# Side-chain edits in an antibody Fv against a DUF1858 protein

Target, a bacterial DUF1858 domain-containing protein: MGEKITFDTTIEEIVKSSGEAVKYLMEKKIRCIRCGEPIWGTLGEVLEEKGFSEEEKAKILDELNSLIT

Starting Fv, with heavy (HC) and light (LC) chains each numbered sequentially: VH: QVQLVQSGAEVKKPGASVKVSCKASGYTFRELTTHWVRQAPGQGLEWIGEFIPFIDFTNYNEKFKSKATMTVDTSTNTAYMELSSLRSEDTAVYYCASGPHLRGSGPKYYWGQGTLVTVSS VL: DIQMTQSPSSLSASVGDRVTITCSASSSVLYLYWYQQKPGKAPKLLIYDASNLQSGVPSRFSGSGSGTDYTFTISSLQPEDIATYYCQQEDDTSLTFGQGTKVEIK

Here is the predicted structure of the unmutated complex.
């Protein structure tokens, strides 16, 4: 997997590619795993649903991509 | 077929620790999240946390972060929760819950039978 | 944390009655579950994702609702339905249960 994370990346893709990213998201109160399965949706959709500002979303995306380098 | 069997009841004094076990048969903890839930006598259910084996991560209810430690021994297919610095308000039945990942049939959570931990002086 | 408030705390009804339990969340949730717990037993999942019946669960049990307001219904109460019922959310990273509703036969 050579692709970086974008707001269109699904939570399933993140869970399958990076345990550090999952831990980061869970610490931000973003549940990635439910009943043993990755949750539905894209990163952008989940961040919007949780009410993050545009500034916060951009920071989260940057930090996630720093974790997978 | 799928069963979670927990260790037997424990009686402890305040300040002690207890380690509750939860042995799975019919599936393997390797890929599955294990949850721990407690219920004080006559009270409701309270989630303690979950252990996510494939990322070696425990997601705690903040209330229990300094009280509980969760582990899984994959060689014996047994989950553990250790409770420290026990107080009388920790008296409860403690449940483990987990289940196989079965695509297309919704969540399949099995529960252990519960372990009564009594804390009294 | 998302708080879950059930109503009523207890109820007493006759065999054959329609029983309704509500669950109110402090903020919007999608992943809401209903559990049955009989005395001395572990909880049993009845309804997942608000309205989906778990396999092996009788069709007299149902769930509905969205956002913050959810309803659990027993269409025709049976003697074996004496239990405490809990809602639970799994939207937040910290899972929470409602306080429970005790159902008795009068």

All structures and binding outcomes here are predicted, not measured.

1. Next to the starting design, the HC Glu50→Arg + LC Tyr31→Arg + LC Tyr33→Pro variant is predicted to bind far worse. Originally, HC Glu50 forms a salt bridge with target Arg31, and both tyrosines hydrogen-bond to target Arg34. No reliable pose emerges, but facing these arginines with more positive charge plausibly causes repulsion.

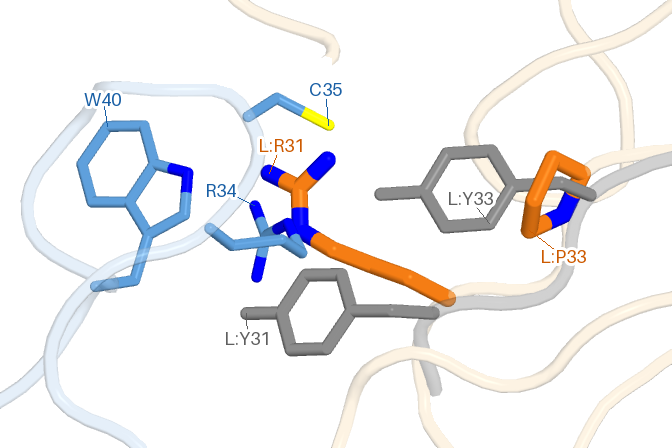
LC Tyr31→Arg + LC Tyr33→Pro overlaid on the earlier pose near target Arg34, Cys35 and Trp40, with old side chains gray, new ones orange and target residues blue. The close-ups each come from a single predicted structure, whose polar contacts are dashed; the description keeps to bonds found in a majority of the models.

2. After HC Tyr109→His + LC Tyr31→Asn + LC Thr93→Arg, the modelled grip is looser than that of the current lead, still the starting design. The tyrosines rest against target Cys35 and Arg34, and LC Thr93 against Met26 and Lys29 through Arg31. The new pose is uncertain, though arginine may sit poorly beside that basic stretch.

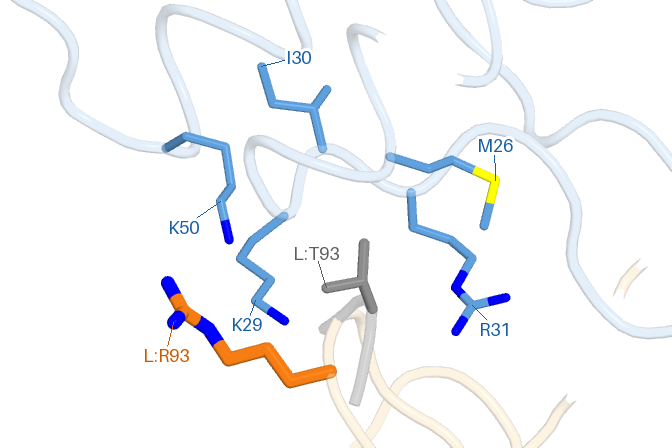
LC Thr93→Arg near target Met26, Lys29 and Arg31.

3. The set HC Tyr109→Asp + LC Glu90→Lys + LC Thr93→Asn is predicted to underperform the current lead, and its placement is unresolved. LC Glu90 pairs with target Arg31 and hydrogen-bonds to the Cys35 backbone. Lysine reverses that charge, a likely cost alongside losing the ring that covers Cys35.

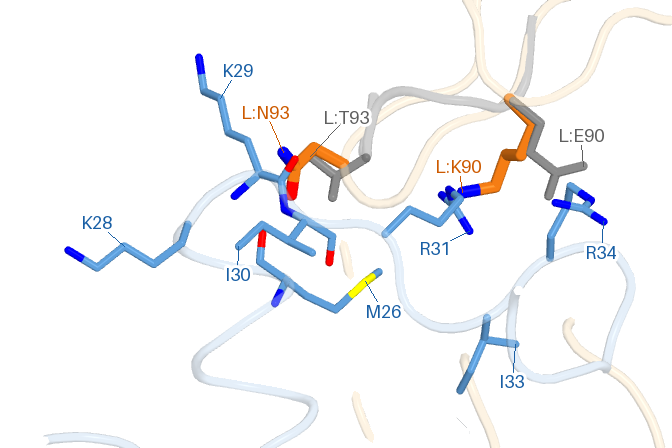
LC Glu90→Lys + LC Thr93→Asn overlaid on the earlier pose near target Lys29, Arg31 and Arg34.

4. The HC Thr33→Asn + HC Tyr109→Ile + LC Leu30→Ala variant is expected to bind about as well as the current lead, which stays. HC Ile109 only grazes target Cys35, HC position 33 remains marginal, and LC position 30 still makes no lasting contact. New backbone hydrogen bonds linking LC Glu90 and LC Asp91 with target Arg34 may offset the lost packing.

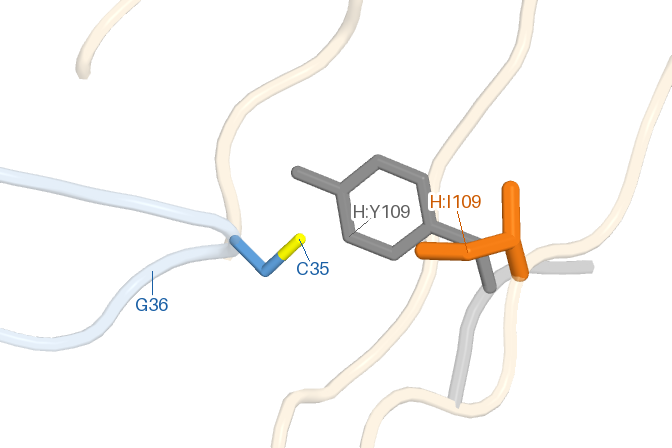
HC Tyr109→Ile beside target Cys35 and Gly36.

5. With HC His101→Lys + HC Arg103→Leu + LC Asp92→Tyr, the predicted hold is weaker than the current lead's. HC His101 hydrogen-bonds to the target's Gly36 backbone and touches Glu37, LC Asp92 makes a backbone hydrogen bond with Arg31, and HC Arg103 has no stable partner. Without a dependable new pose, the cause stays open.

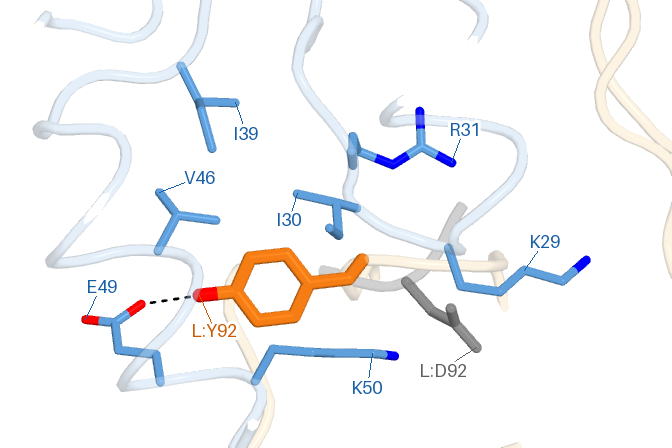
LC Asp92→Tyr near target Lys29, Arg31 and Lys50.

6. The combination HC Phe54→Leu + LC Asp92→Tyr + LC Thr93→Val is predicted to fall short of the current lead, with no settled pose. Leucine offers less surface where HC Phe54 covers target Val15 and Ile33. The LC edits also strip polar groups from beside Arg31, so either site could be responsible.

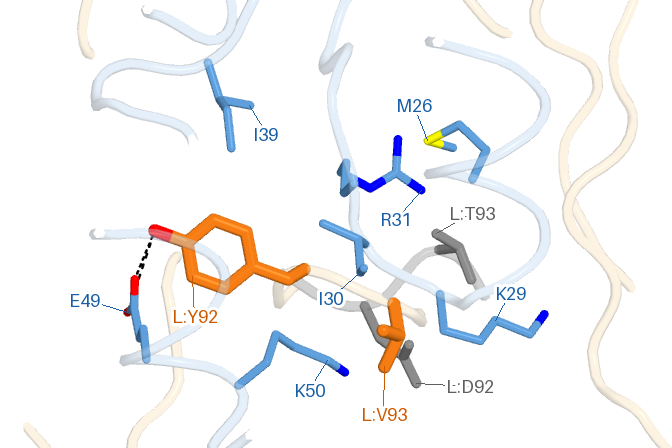
LC Thr93→Val + LC Asp92→Tyr near target Met26, Lys29 and Arg31.

7. Against the current lead, the HC Phe54→Met + HC Phe57→Gln + HC Pro107→Trp variant shows far weaker computed binding. It removes the CDR-H2 rings lying on target Val15, Ile33, Lys23 and Met26, and adds bulk where proline meets Cys35. Lost nonpolar packing and crowding are both plausible, but the pose is too uncertain to tell.

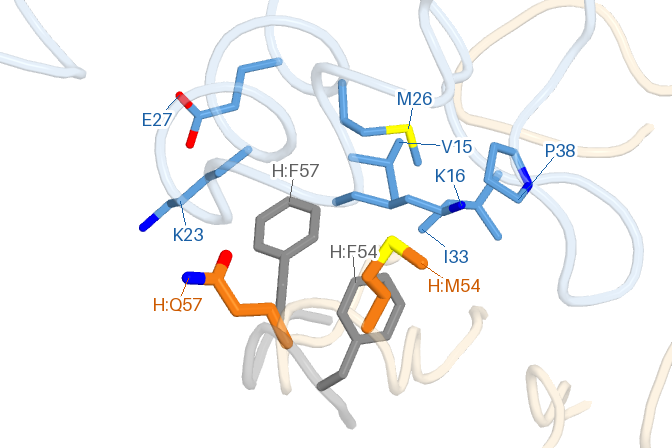
HC Phe54→Met + HC Phe57→Gln overlaid on the earlier pose near target Val15, Lys23, Met26 and Ile33.

8. After HC Phe57→Thr + HC Tyr109→Asn + LC Leu30→Trp, the binder is expected to hold more loosely than the current lead. Small polar groups replace the rings on target Met26 and Cys35, probably covering them less well. LC Leu30 has no regular contact, and no trustworthy pose shows what tryptophan does there.

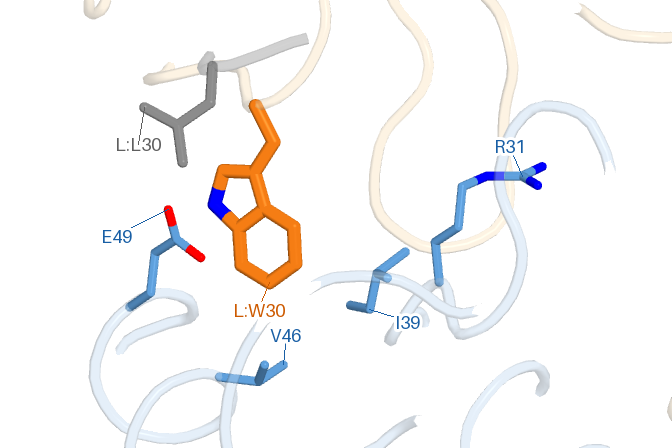
LC Leu30→Trp overlaid on the earlier pose near target Ile39, Val46 and Glu49.

9. The set HC Pro107→Glu + HC Tyr109→Phe + LC Asp92→Phe trails the current lead in predicted binding and yields no clear pose. Both original HC residues touch target Cys35. Glutamate would bring a charge near target Glu37, while LC position 92 again loses its acid beside Arg31; either may hurt.

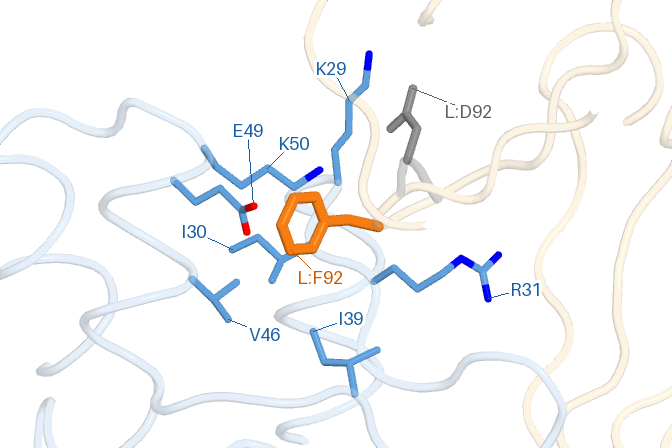
LC Asp92→Phe overlaid on the earlier pose near target Lys29, Arg31 and Lys50.

10. Beside the current lead, the HC Ile55→Leu + HC Asn59→Arg + LC Asp91→Glu variant is predicted to bind worse. HC Ile55 fits against target Gly19 and Val22, HC Asn59 meets Met26, and LC Asp91 brushes Arg31 and Lys50. The new arrangement is undetermined, although leucine's different branching or arginine's size could spoil the fit.

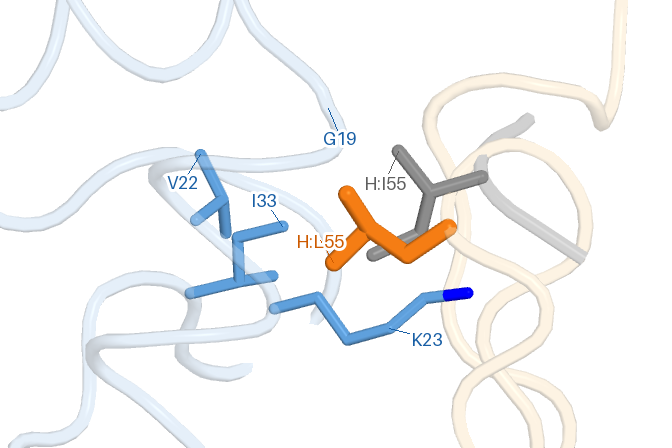
HC Ile55→Leu near target Gly19, Val22 and Lys23.

11. After LC Tyr48→Val + LC Glu90→Leu + LC Ser94→Leu, the modelled hold is tighter than the current lead's, and all three edits carry forward. LC Leu90 gives up the salt bridge to target Arg31 but makes a backbone hydrogen bond with it and lies against Arg34 and Cys35. LC Leu95 now reaches Arg31, and HC Arg103 reaches Glu12. The other edited positions have no steady contact, so nonpolar packing at LC position 90 is a reasonable but unisolated explanation.

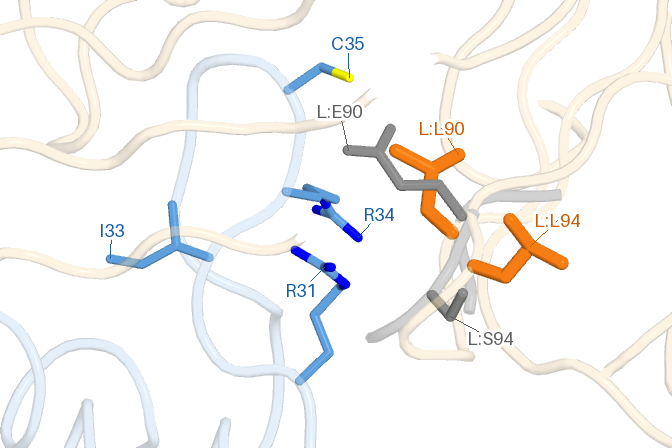
LC Glu90→Leu + LC Ser94→Leu near target Arg31, Arg34 and Cys35.

12. The set HC His101→Phe + HC Leu102→Glu + LC Thr93→Phe is predicted to match the current lead and is not retained. HC Phe101 spreads from target Ile33 onto Val15 and Gly36 through Pro38, and LC Phe93 extends from Lys29 to Met26, Ile30 and Arg31. However, HC position 102 loses its packing on Val15, and LC Asp91 its backbone hydrogen bond with Lys50. Gains and losses seem to cancel.

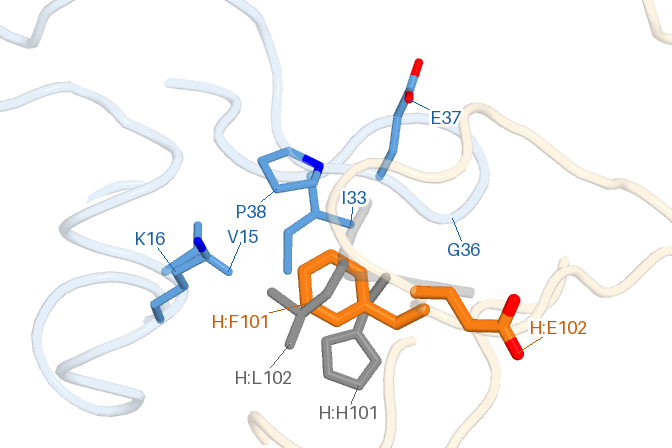
HC His101→Phe + HC Leu102→Glu near target Val15, Ile33 and Pro38.

13. Compared with the current lead, the HC Ile55→Gln + LC Leu30→Met + LC Leu90→Ser variant has weaker predicted binding. HC Gln55 hydrogen-bonds to the target's Gly19 backbone but leaves Val22. LC Ser90 gains a backbone hydrogen bond with Arg34 while losing Arg31 and Cys35, and LC Met30 only skims Glu49, where leucine packs. The new bonds apparently do not repay the lost contacts.

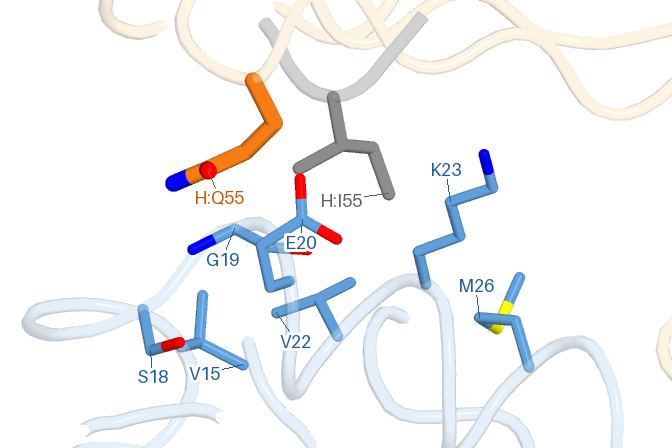
HC Ile55→Gln near target Gly19 and Val22.

14. After HC Asp56→Asn + HC Phe57→Glu + LC Asp92→Ser, the computed grip is far looser than the current lead's, and the pose is unreliable. In the lead, HC Asp56 makes a backbone hydrogen bond with target Lys23, HC Phe57 covers Met26, and LC Asp92 grazes Lys29 and Arg31. Glutamate is probably a poor partner for methionine, especially beside target Glu27.

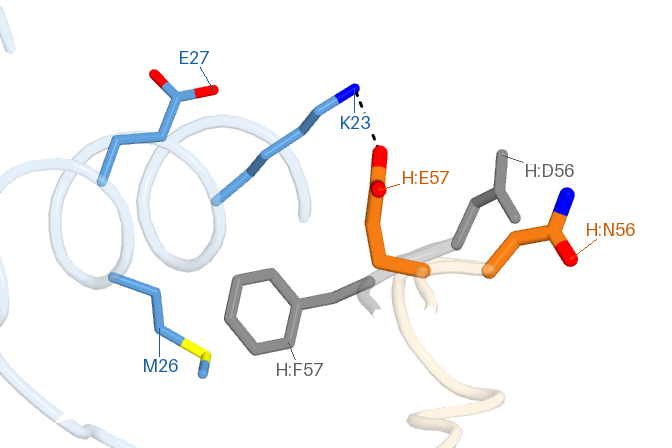
HC Phe57→Glu + HC Asp56→Asn near target Lys23, Met26 and Glu27.

15. The combination HC Leu102→Gly + LC Leu90→Asp + LC Asp92→Tyr is predicted to underperform the current lead by a wide margin. It removes the leucines that meet target Val15, Arg34 and Cys35, and repeats a tyrosine edit seen only in weaker variants. No convincing pose results, but an acid near the target's arginines appears insufficient compensation.

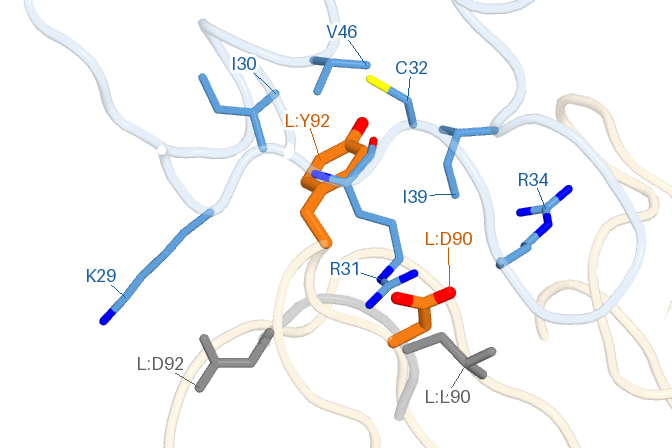
LC Asp92→Tyr + LC Leu90→Asp overlaid on the earlier pose near target Lys29, Arg31 and Arg34.

16. The HC Ile52→Leu + HC Asp56→Tyr + LC Asp91→Asn variant is expected to bind on a par with the current lead, which remains. HC Leu52 preserves the packing on target Ile33. The other edits trade backbone hydrogen bonds with Lys23 and Lys50 for glancing contacts with Lys23 and Arg31, suggesting those bonds are dispensable.

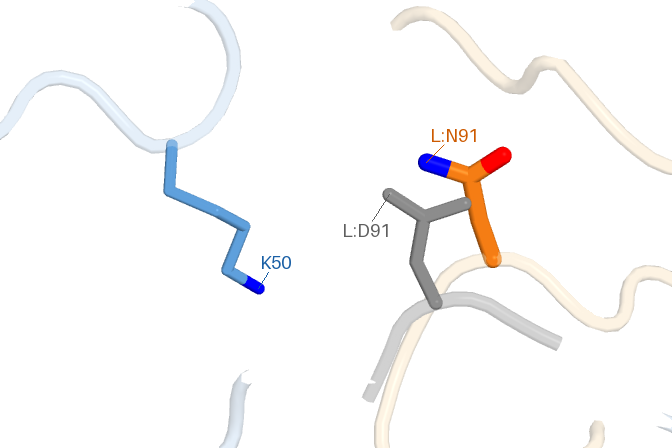
LC Asp91→Asn near target Lys50.

17. After HC Phe29→Tyr + HC Gly106→Asn + HC Pro107→Val, the binder is predicted to hold far more tightly than the current lead, and the edits are kept. HC Val107 rests on target Glu37, whereas the lead's proline has no steady contact; the other edited sites have none before or after. HC His35 gains a hydrogen bond to the Arg34 backbone, HC His101 meets Gly36, and HC Arg103 exchanges its Glu12 salt bridge for packing on Glu37. CDR-H3 may be settling differently, but no single edit can be credited.

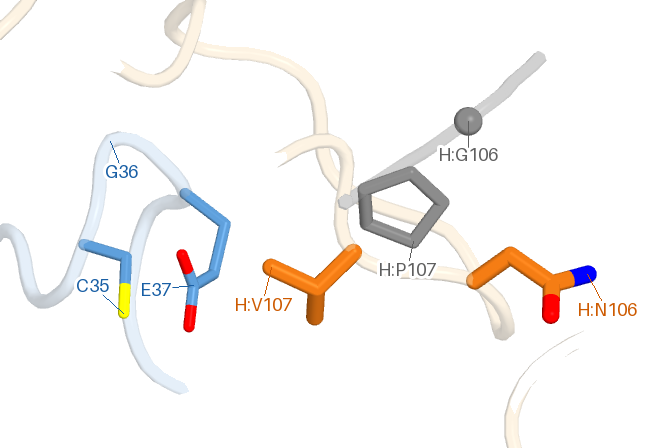
HC Pro107→Val + HC Gly106→Asn near target Cys35, Gly36 and Glu37.

The best design overall combines the edits of variants 11 and 17. It is predicted to bind far better than the start, with moderate confidence in its interface.

Final Fv: VH: QVQLVQSGAEVKKPGASVKVSCKASGYTYRELTTHWVRQAPGQGLEWIGEFIPFIDFTNYNEKFKSKATMTVDTSTNTAYMELSSLRSEDTAVYYCASGPHLRGSNVKYYWGQGTLVTVSS VL: DIQMTQSPSSLSASVGDRVTITCSASSSVLYLYWYQQKPGKAPKLLIVDASNLQSGVPSRFSGSGSGTDYTFTISSLQPEDIATYYCQQLDDTLLTFGQGTKVEIK

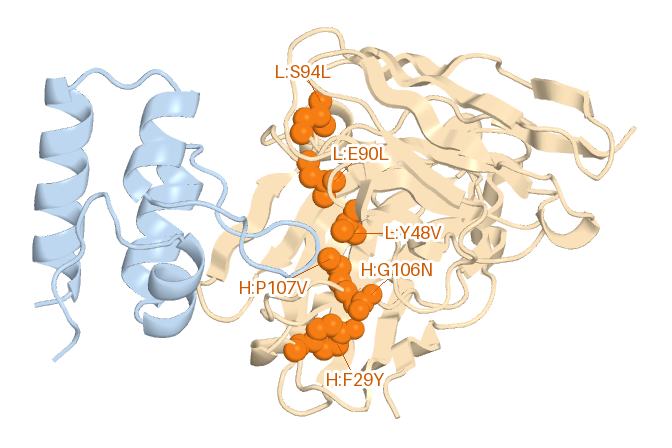
The final complex, with the target pale blue, the binder pale orange and side chains that differ from the start as orange spheres.

The predictions favor a binder that surrounds the target loop from Arg31 to Trp40. Acids suit its arginines: HC Glu50 pairs with Arg31 and LC Asp49 with Arg34, which LC Tyr31 and LC Tyr33 also contact. Nonpolar packing completes the fit, with LC Leu90 on Arg34, HC Tyr109 on Cys35, HC Val107 on Glu37, and isoleucine or leucine at HC position 52 on Ile33. The target helix from Gly19 to Glu27 favors hydrophobic partners, supplied by HC Phe54, HC Ile55 and HC Phe57.

The models argue against new positive charges facing Arg31 or Arg34, polar replacements at HC Phe57 or LC Leu90, and any tested replacement of LC Asp92. Because every variant combines edits, these preferences remain inferences.